User: The target is peptide methionine sulfoxide reductase MsrA from Alphaproteobacteria.

Target sequence: MQSIYLAGGCFWCTEAIFNQVKGINKIIPGYIGGKTPNPTYNMICNGNTGHAEAIECNFDEKIISLDDILEIFFSTHDPTQLNGQGNDIGTQYRSAIFCSTKLQKNKVDKFINSIQSNYVKKIVTEVKYGETFFKAEEYHFDYFKKNSNVPYCEIVIKPKLEKLKLIHGNKCNKF

Starting minibinder: MPFYRFLSPRRRALARRFEPRVREIFREHGSLGLSAQFFALGEAFQGLDEEEQEVSTRVELEVLRER

Here is the predicted structure of the unmutated complex.
Amino acid sequence: MQSIYLAGGCFWCTEAIFNQVKGINKIIPGYIGGKTPNPTYNMICNGNTGHAEAIECNFDEKIISLDDILEIFFSTHDPTQLNGQGNDIGTQYRSAIFCSTKLQKNKVDKFINSIQSNYVKKIVTEVKYGETFFKAEEYHFDYFKKNSNVPYCEIVIKPKLEKLKLIHGNKCNKF
Amino acid sequence: MPFYRFLSPRRRALARRFEPRVREIFREHGSLGLSAQFFALGEAFQGLDEEEQEVSTRVELEVLRER
């Protein structure tokens, strides 16, 4: 079992994506990479905490590899958009990966280098390790499952899930 | 709003009640990311029954489409 922290825009999106993936044992939305201790969602939304919205992703490397997780992550958001993701503008929506160990960080760095040529623009994904993760408020847990008919879910999240199914369907649970 | 003509009188009354609050919330939170705007709408419309939620969701979508 390993943990990795993935920030690919609004954590409702990232949570919904990885909830479909085989070999993921636990997903927790939260905040990481900033200086403000014990941040609240309202503080994050103001954009001045330095934290990214992220998920804690706990995965079984016997079922899904780190490379598989990274393939899914990079294909389901725009890693070349600085300090935002689509219409979610601000450093809290930045592309970032926070690793559990230095070894995991090195593997992530190598993976990014190997896929850079697939992008016209430079990948701007921040990669760090040793950062403290703060769980989000209960309202945010399983947001897509609880709120699948809300317009944000229809307009932003569902298209990402369709792309996930098309590209990575063999790595996903039944939709 | 054009979609009101397709609603029953009950649903139309609900939509007319919800529309000013939806517009106010989008206006007040318009500088935030889109997800934060929908968080604010969720906070404002707690406790709705299923029919009320269907109507509020449709109003939210139609107001967003104007932008």

Advisor: Every structure and binding outcome discussed here is a computational prediction, not a measurement.

User: What happens when the binder takes L34I, F39R and Q46P together?

Advisor: Predicted affinity falls sharply, and the design has no reliable placement on the target. In the binder's third helix, L34 originally rests against target N87 and Y152, while F39 sits among target W12, Y41, Y139 and H140. Loop residue Q46 has no lasting contact. A charged arginine plausibly suits that aromatic cluster poorly, but the three swaps cannot be separated. The starting design remains the current lead.

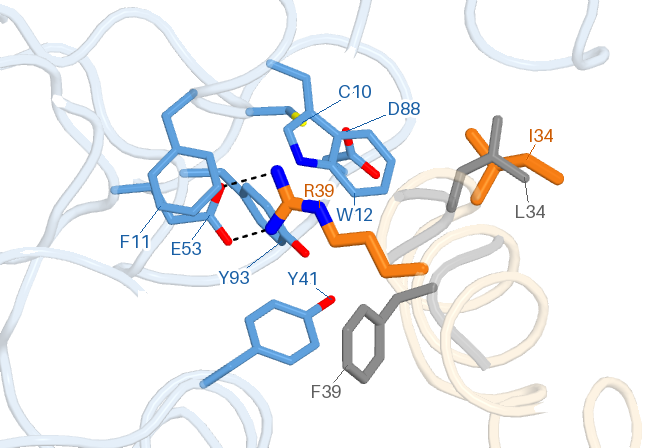
F39R and L34I near target W12, Y41 and D88, with old side chains in gray, new ones in orange and target residues in blue. Each close-up shows one of several predicted models, with close polar atoms joined by dashes; some don't hold up in repeat predictions, and the text doesn't count them.

User: What about T57A, in the fourth helix?

Advisor: It brings a large predicted gain and becomes the current lead. Threonine and alanine both touch target P151, so the contacts alone do not explain the difference. Alanine is smaller and favors helices more strongly, which may help this helix settle against the proline.

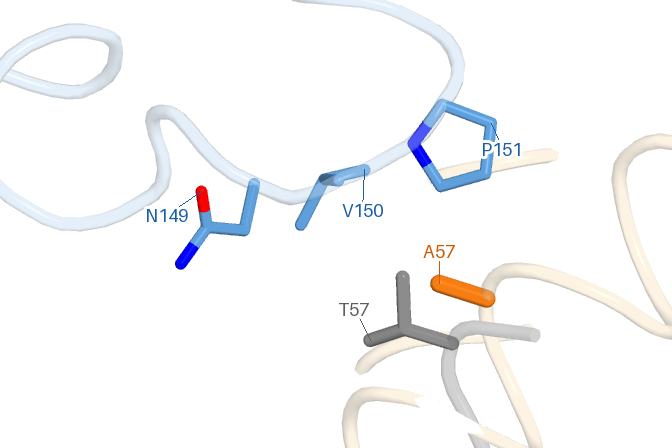
T57A beside target N149, V150 and P151.

User: With A57 in place, how do L34V, S35Y and L64M fare?

Advisor: This design comes out far behind in the prediction, with no dependable pose, and is dropped. In the current lead, the backbone of L34 hydrogen-bonds to target N87 and D88. S35 fits against target C10, W12 and Y152 and hydrogen-bonds to D88 and Y93, while L64 only grazes target I155. Tyrosine is probably too big for the serine's niche, though the other swaps may contribute.

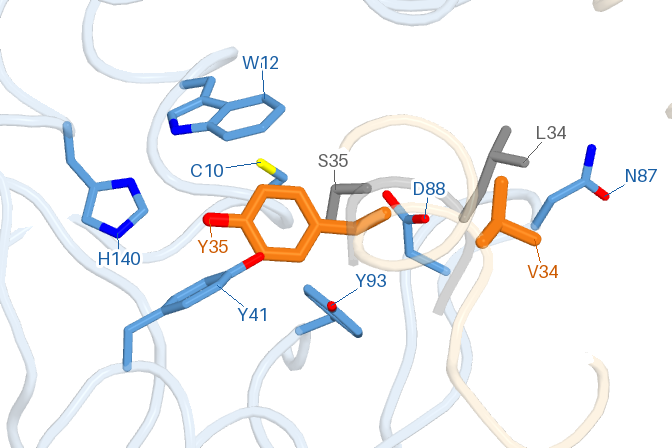
S35Y and L34V among target C10, W12, N87, D88 and Y93.

User: Does I25V make a difference?

Advisor: Predicted affinity holds about level, so I25 stays. This position in the second helix has no lasting target contact with either residue, and removing one methyl group appears to matter little.

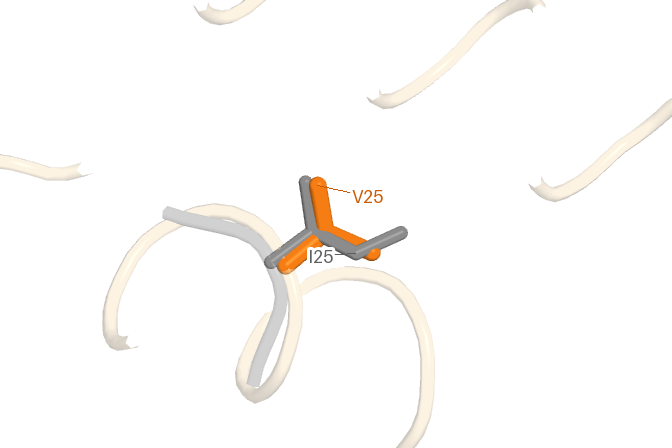
I25V, with no target residue close enough to draw.

User: And F39L by itself?

Advisor: That is a clear predicted loss. Leucine still reaches target W12, Y41 and Y139, but loses H140. Nearby, binder L32 replaces A36 in packing against target C45. The result suggests that being hydrophobic is not enough here: phenylalanine's broad, flat ring seems to fill the aromatic pocket better. F39 is kept.

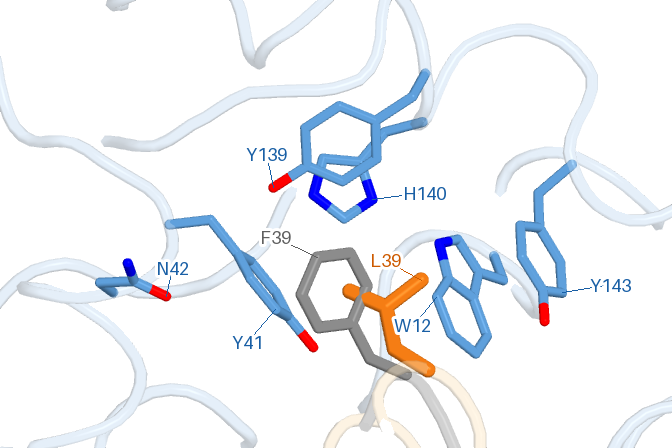
F39L among target W12, Y41, Y139 and H140.

User: What does G33K do, in the loop before the third helix?

Advisor: Predicted affinity drops steeply, and no credible complex emerges. G33 lightly brushes target N87, D88, I89 and Y93. Lysine might in principle pair with D88, but there may be no room for a side chain, or the loop may need a backbone shape that glycine adopts most easily. The glycine stays.

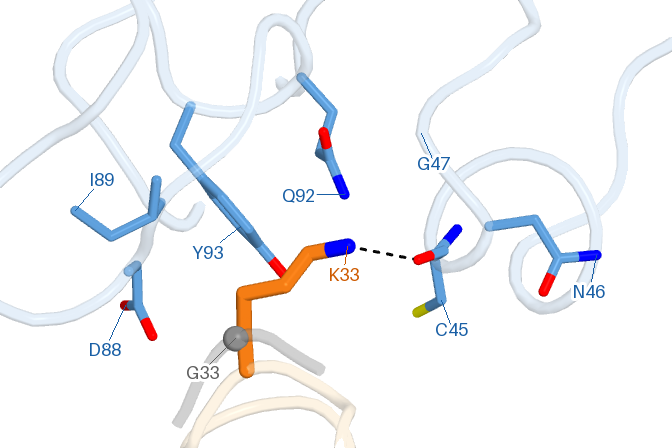
G33K near target D88, I89 and Y93.

User: How does A36W compare with the current lead?

Advisor: It comes out well behind in the prediction and is discarded, again without a trustworthy pose. The methyl group of A36 lies against target C45, right next to the binder's hydrogen-bonding S35. The likely problem is that tryptophan needs far more space than this close approach allows.

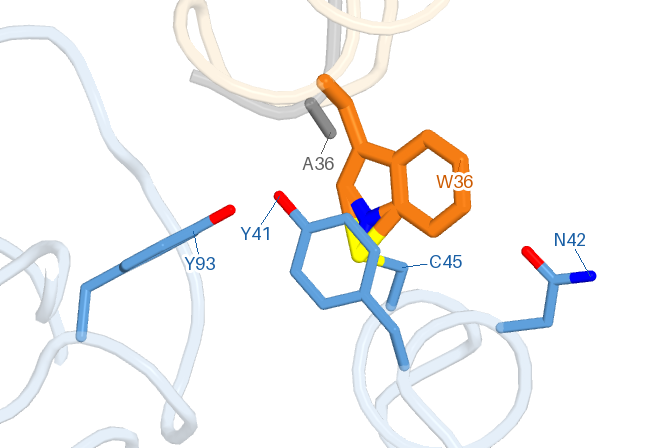
A36W near target Y41, N42, C45 and Y93.

User: What comes of L61Q?

Advisor: The prediction shows neither a real gain nor a loss. From the fourth helix, L61 only skims target P151 and I155, whereas glutamine rests more fully on P151. The position seems to tolerate a polar residue, but the current lead is unchanged.

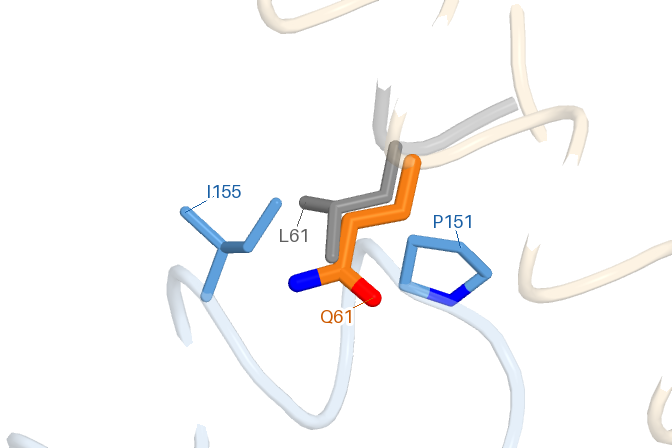
L61Q beside target P151 and I155.

User: Suppose S35T, F39I and A57N go in together.

Advisor: The predicted loss is large, and the binder's placement becomes uncertain. Threonine keeps a hydroxyl but adds a methyl where S35 bonds to target D88 and Y93. Isoleucine removes the ring that meets target W12 and its neighbors, and asparagine puts a larger, polar group where A57 meets target P151. Any of these could hurt, and none is carried forward.

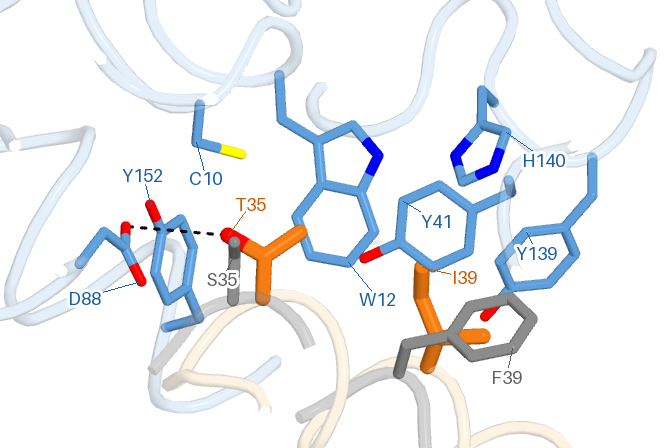
S35T and F39I near target C10, W12, Y41, D88 and H140.

User: How about P2S, E43Q and L61R?

Advisor: Predicted affinity rises, and all three enter the current lead. Where leucine made only glancing contacts, R61 lies against target P151 and forms a salt bridge with target E154. Q43, in the third helix, gains a faint touch on target Y139 that glutamate lacked. Position 2 makes no lasting contact either way.

The salt bridge is an appealing explanation, since glutamine at 61 also reached P151 without a gain. Still, R61 arrives with two other swaps, so its share is unknown.

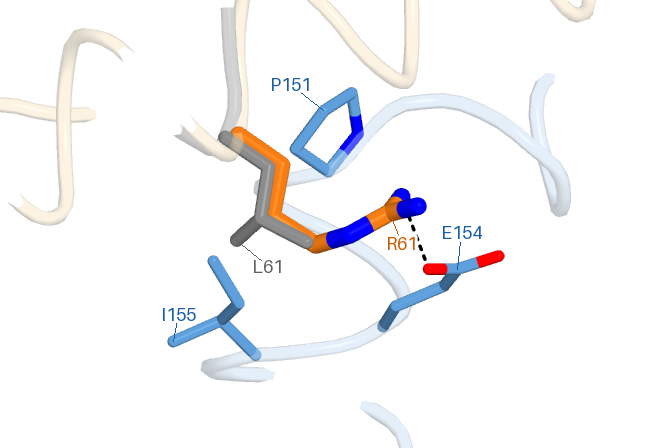
L61R beside target P151, E154 and I155.

User: From there, what do G33I, F39M and Q43L give?

Advisor: They leave the design far behind in the prediction, with no convincing pose, so they are set aside. Isoleucine adds bulk where G33 brushes the target loop around D88, methionine removes the ring from the aromatic pocket, and leucine replaces the amide near target Y139. The earlier single swaps make positions 33 and 39 reasonable suspects, without settling the cause.

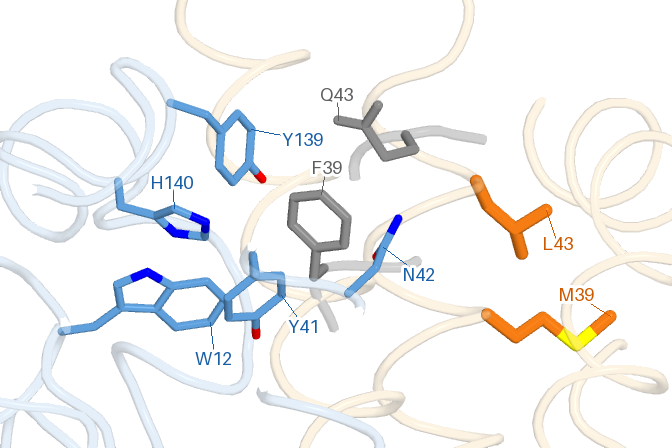
F39M and Q43L laid onto the earlier design's pose, near target W12, Y41, Y139 and H140.

User: What is the result of L32M, L34E and L64Y?

Advisor: A clear predicted loss, so none is adopted. M32 and Y64 turn light touches into fuller packing on target C45 and I155, respectively. E34 still hydrogen-bonds to target N87 and D88, but loses leucine's backbone-to-backbone bond with N87 and its packing on Y152. Binder F38 also loses target V150.

Trading a hydrophobic contact for a negative charge near D88 may outweigh the extra packing at the edges, although these swaps are only seen together.

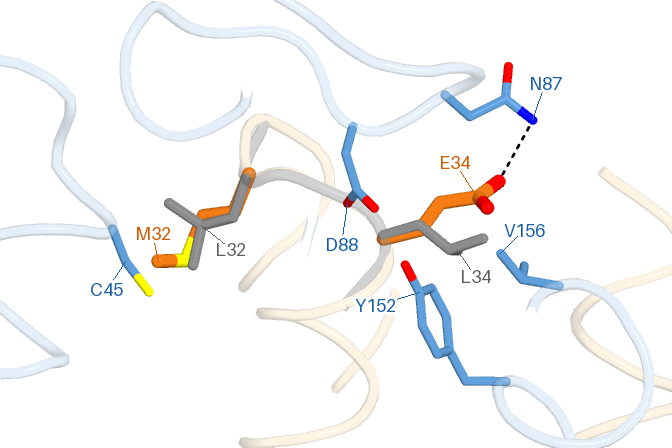
L34E and L32M near target C45, N87, D88 and Y152.

User: And Q43F alone?

Advisor: Predicted affinity falls a long way, and the model cannot place the binder with confidence. Q43 has only a faint contact with target Y139, which hardly explains so large an effect. Phenylalanine could stack with a tyrosine in principle, but this rim position may suit a flexible, polar side chain better. Q43 stays.

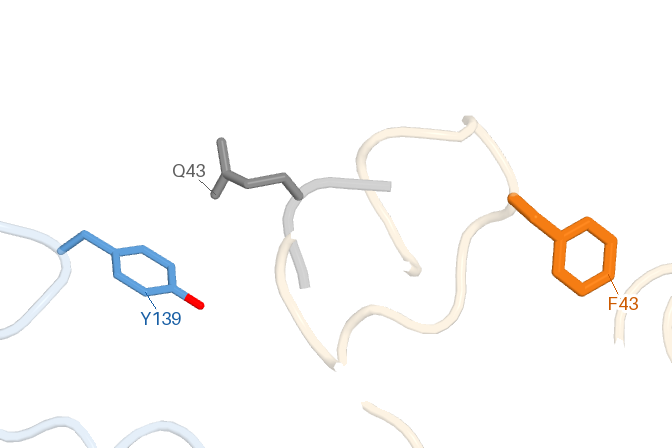
Q43F laid onto the earlier design's pose, beside target Y139.

User: What happens with F6E, in the first helix?

Advisor: It comes out ahead in the prediction and joins the current lead. Neither residue has a lasting target contact, so the interface offers no direct explanation. Glutamate near the start of a helix can stabilize it, and an indirect effect on the binder's fold is one possibility.

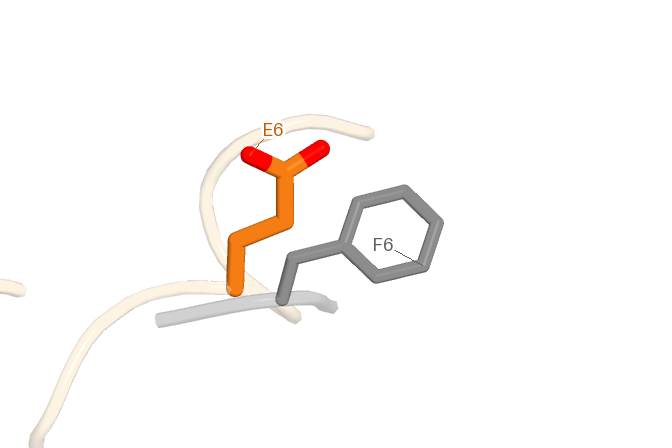
F6E, with no target residue within drawing range.

User: Does H29N change anything?

Advisor: The predicted result is essentially a tie, and H29 is retained. Neither histidine nor asparagine at this second-helix position engages the target consistently, which fits the lack of effect.

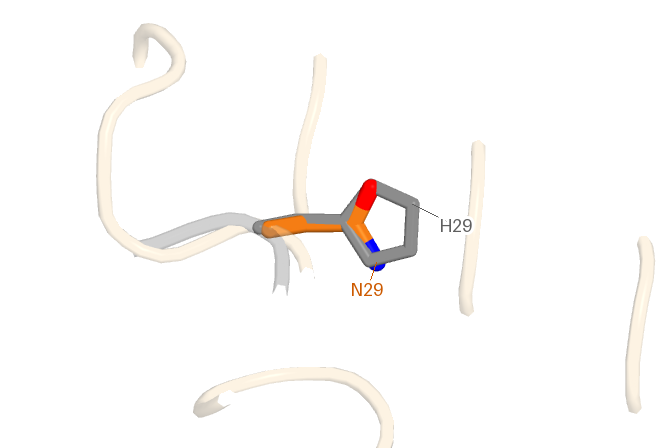
H29N, with no target residue near enough to show.

User: How does A36L do?

Advisor: It produces a large predicted loss and is not kept. Leucine loses alanine's contact with target C45 and finds no lasting replacement. The binder shifts, so that S35 no longer packs against target W12 and R61 no longer rests on target P151. Together with the tryptophan result, this suggests that bulk at 36 disturbs how the whole binder sits.

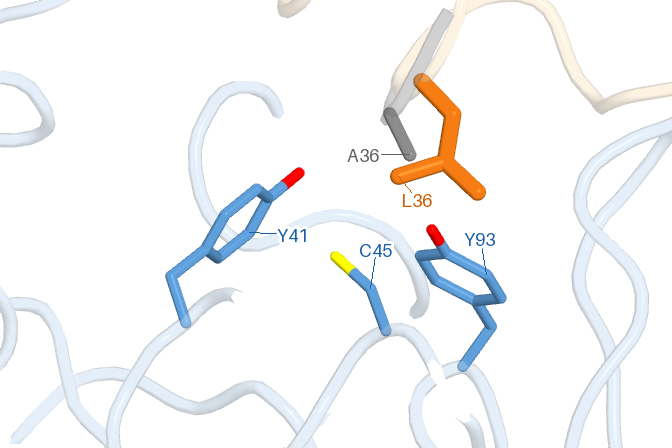
A36L near target Y41, C45 and Y93.

User: What about I25V on the current lead, now that it has changed?

Advisor: Once again predicted affinity barely moves. Neither residue holds a target contact, just as in the earlier background, and isoleucine stays.

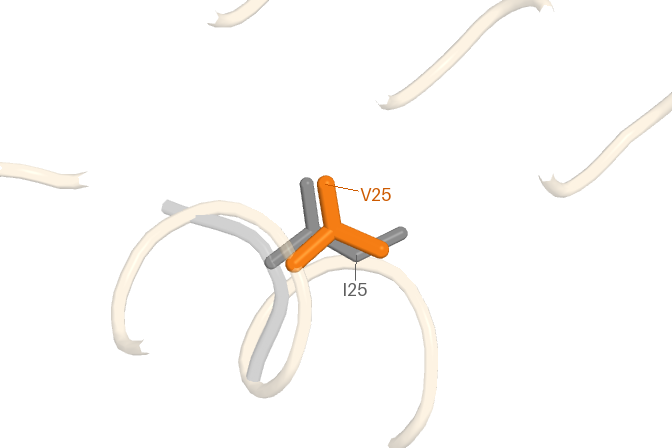
I25V in the updated binder, with no target residue close enough to draw.

User: Which design is best overall?

Advisor: The one carrying P2S, F6E, E43Q, T57A and L61R. It comes out far ahead of the start in the prediction, with a confidently modelled interface.

Final sequence: MSFYRELSPRRRALARRFEPRVREIFREHGSLGLSAQFFALGQAFQGLDEEEQEVSARVEREVLRER

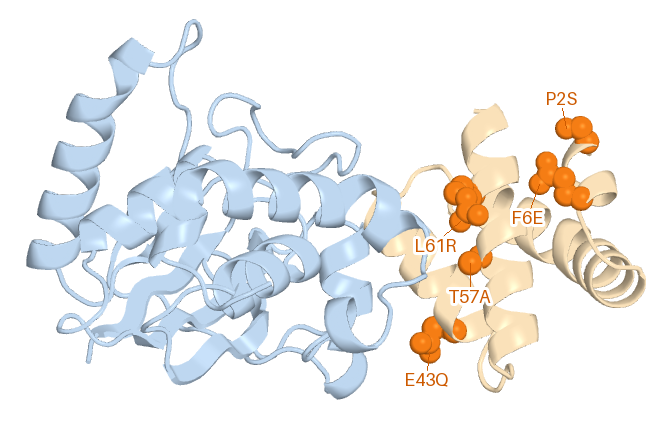
The final complex, with the target in pale blue, the binder in pale orange and side chains that differ from the start as orange spheres.

User: So what does this target want from a binder?

Advisor: The predictions favor a close-fitting third helix that combines small residues with well-placed hydrophobic ones. Binder S35 supplies a compact hydroxyl for target D88 and Y93, and L34 adds backbone hydrogen bonds to N87 and D88 while covering Y152. Swaps at these positions appear only in combinations, all predicted losses. F39 fills the pocket of target W12, Y41, Y139 and H140 better than leucine does. F38 covers target V150, P151 and Y152, though no alternative is tested. On either side of L34 and S35, glycine is favored at 33 and alanine at 36.

In the fourth helix, the predictions favor alanine over threonine at 57, although in the final model it is binder E60 and R61 that pack on target P151. A long, positive side chain at 61 can also reach target E154, a plausible but unisolated benefit. Away from the interface, glutamate is preferred to phenylalanine at 6, while the conservative swaps at 25 and 29 matter little.

The predictions argue against bulk at 33 or 36, giving up the ring at 39 and putting phenylalanine at 43. Less certainly, they also discourage enlarging S35 or placing a negative charge at 34.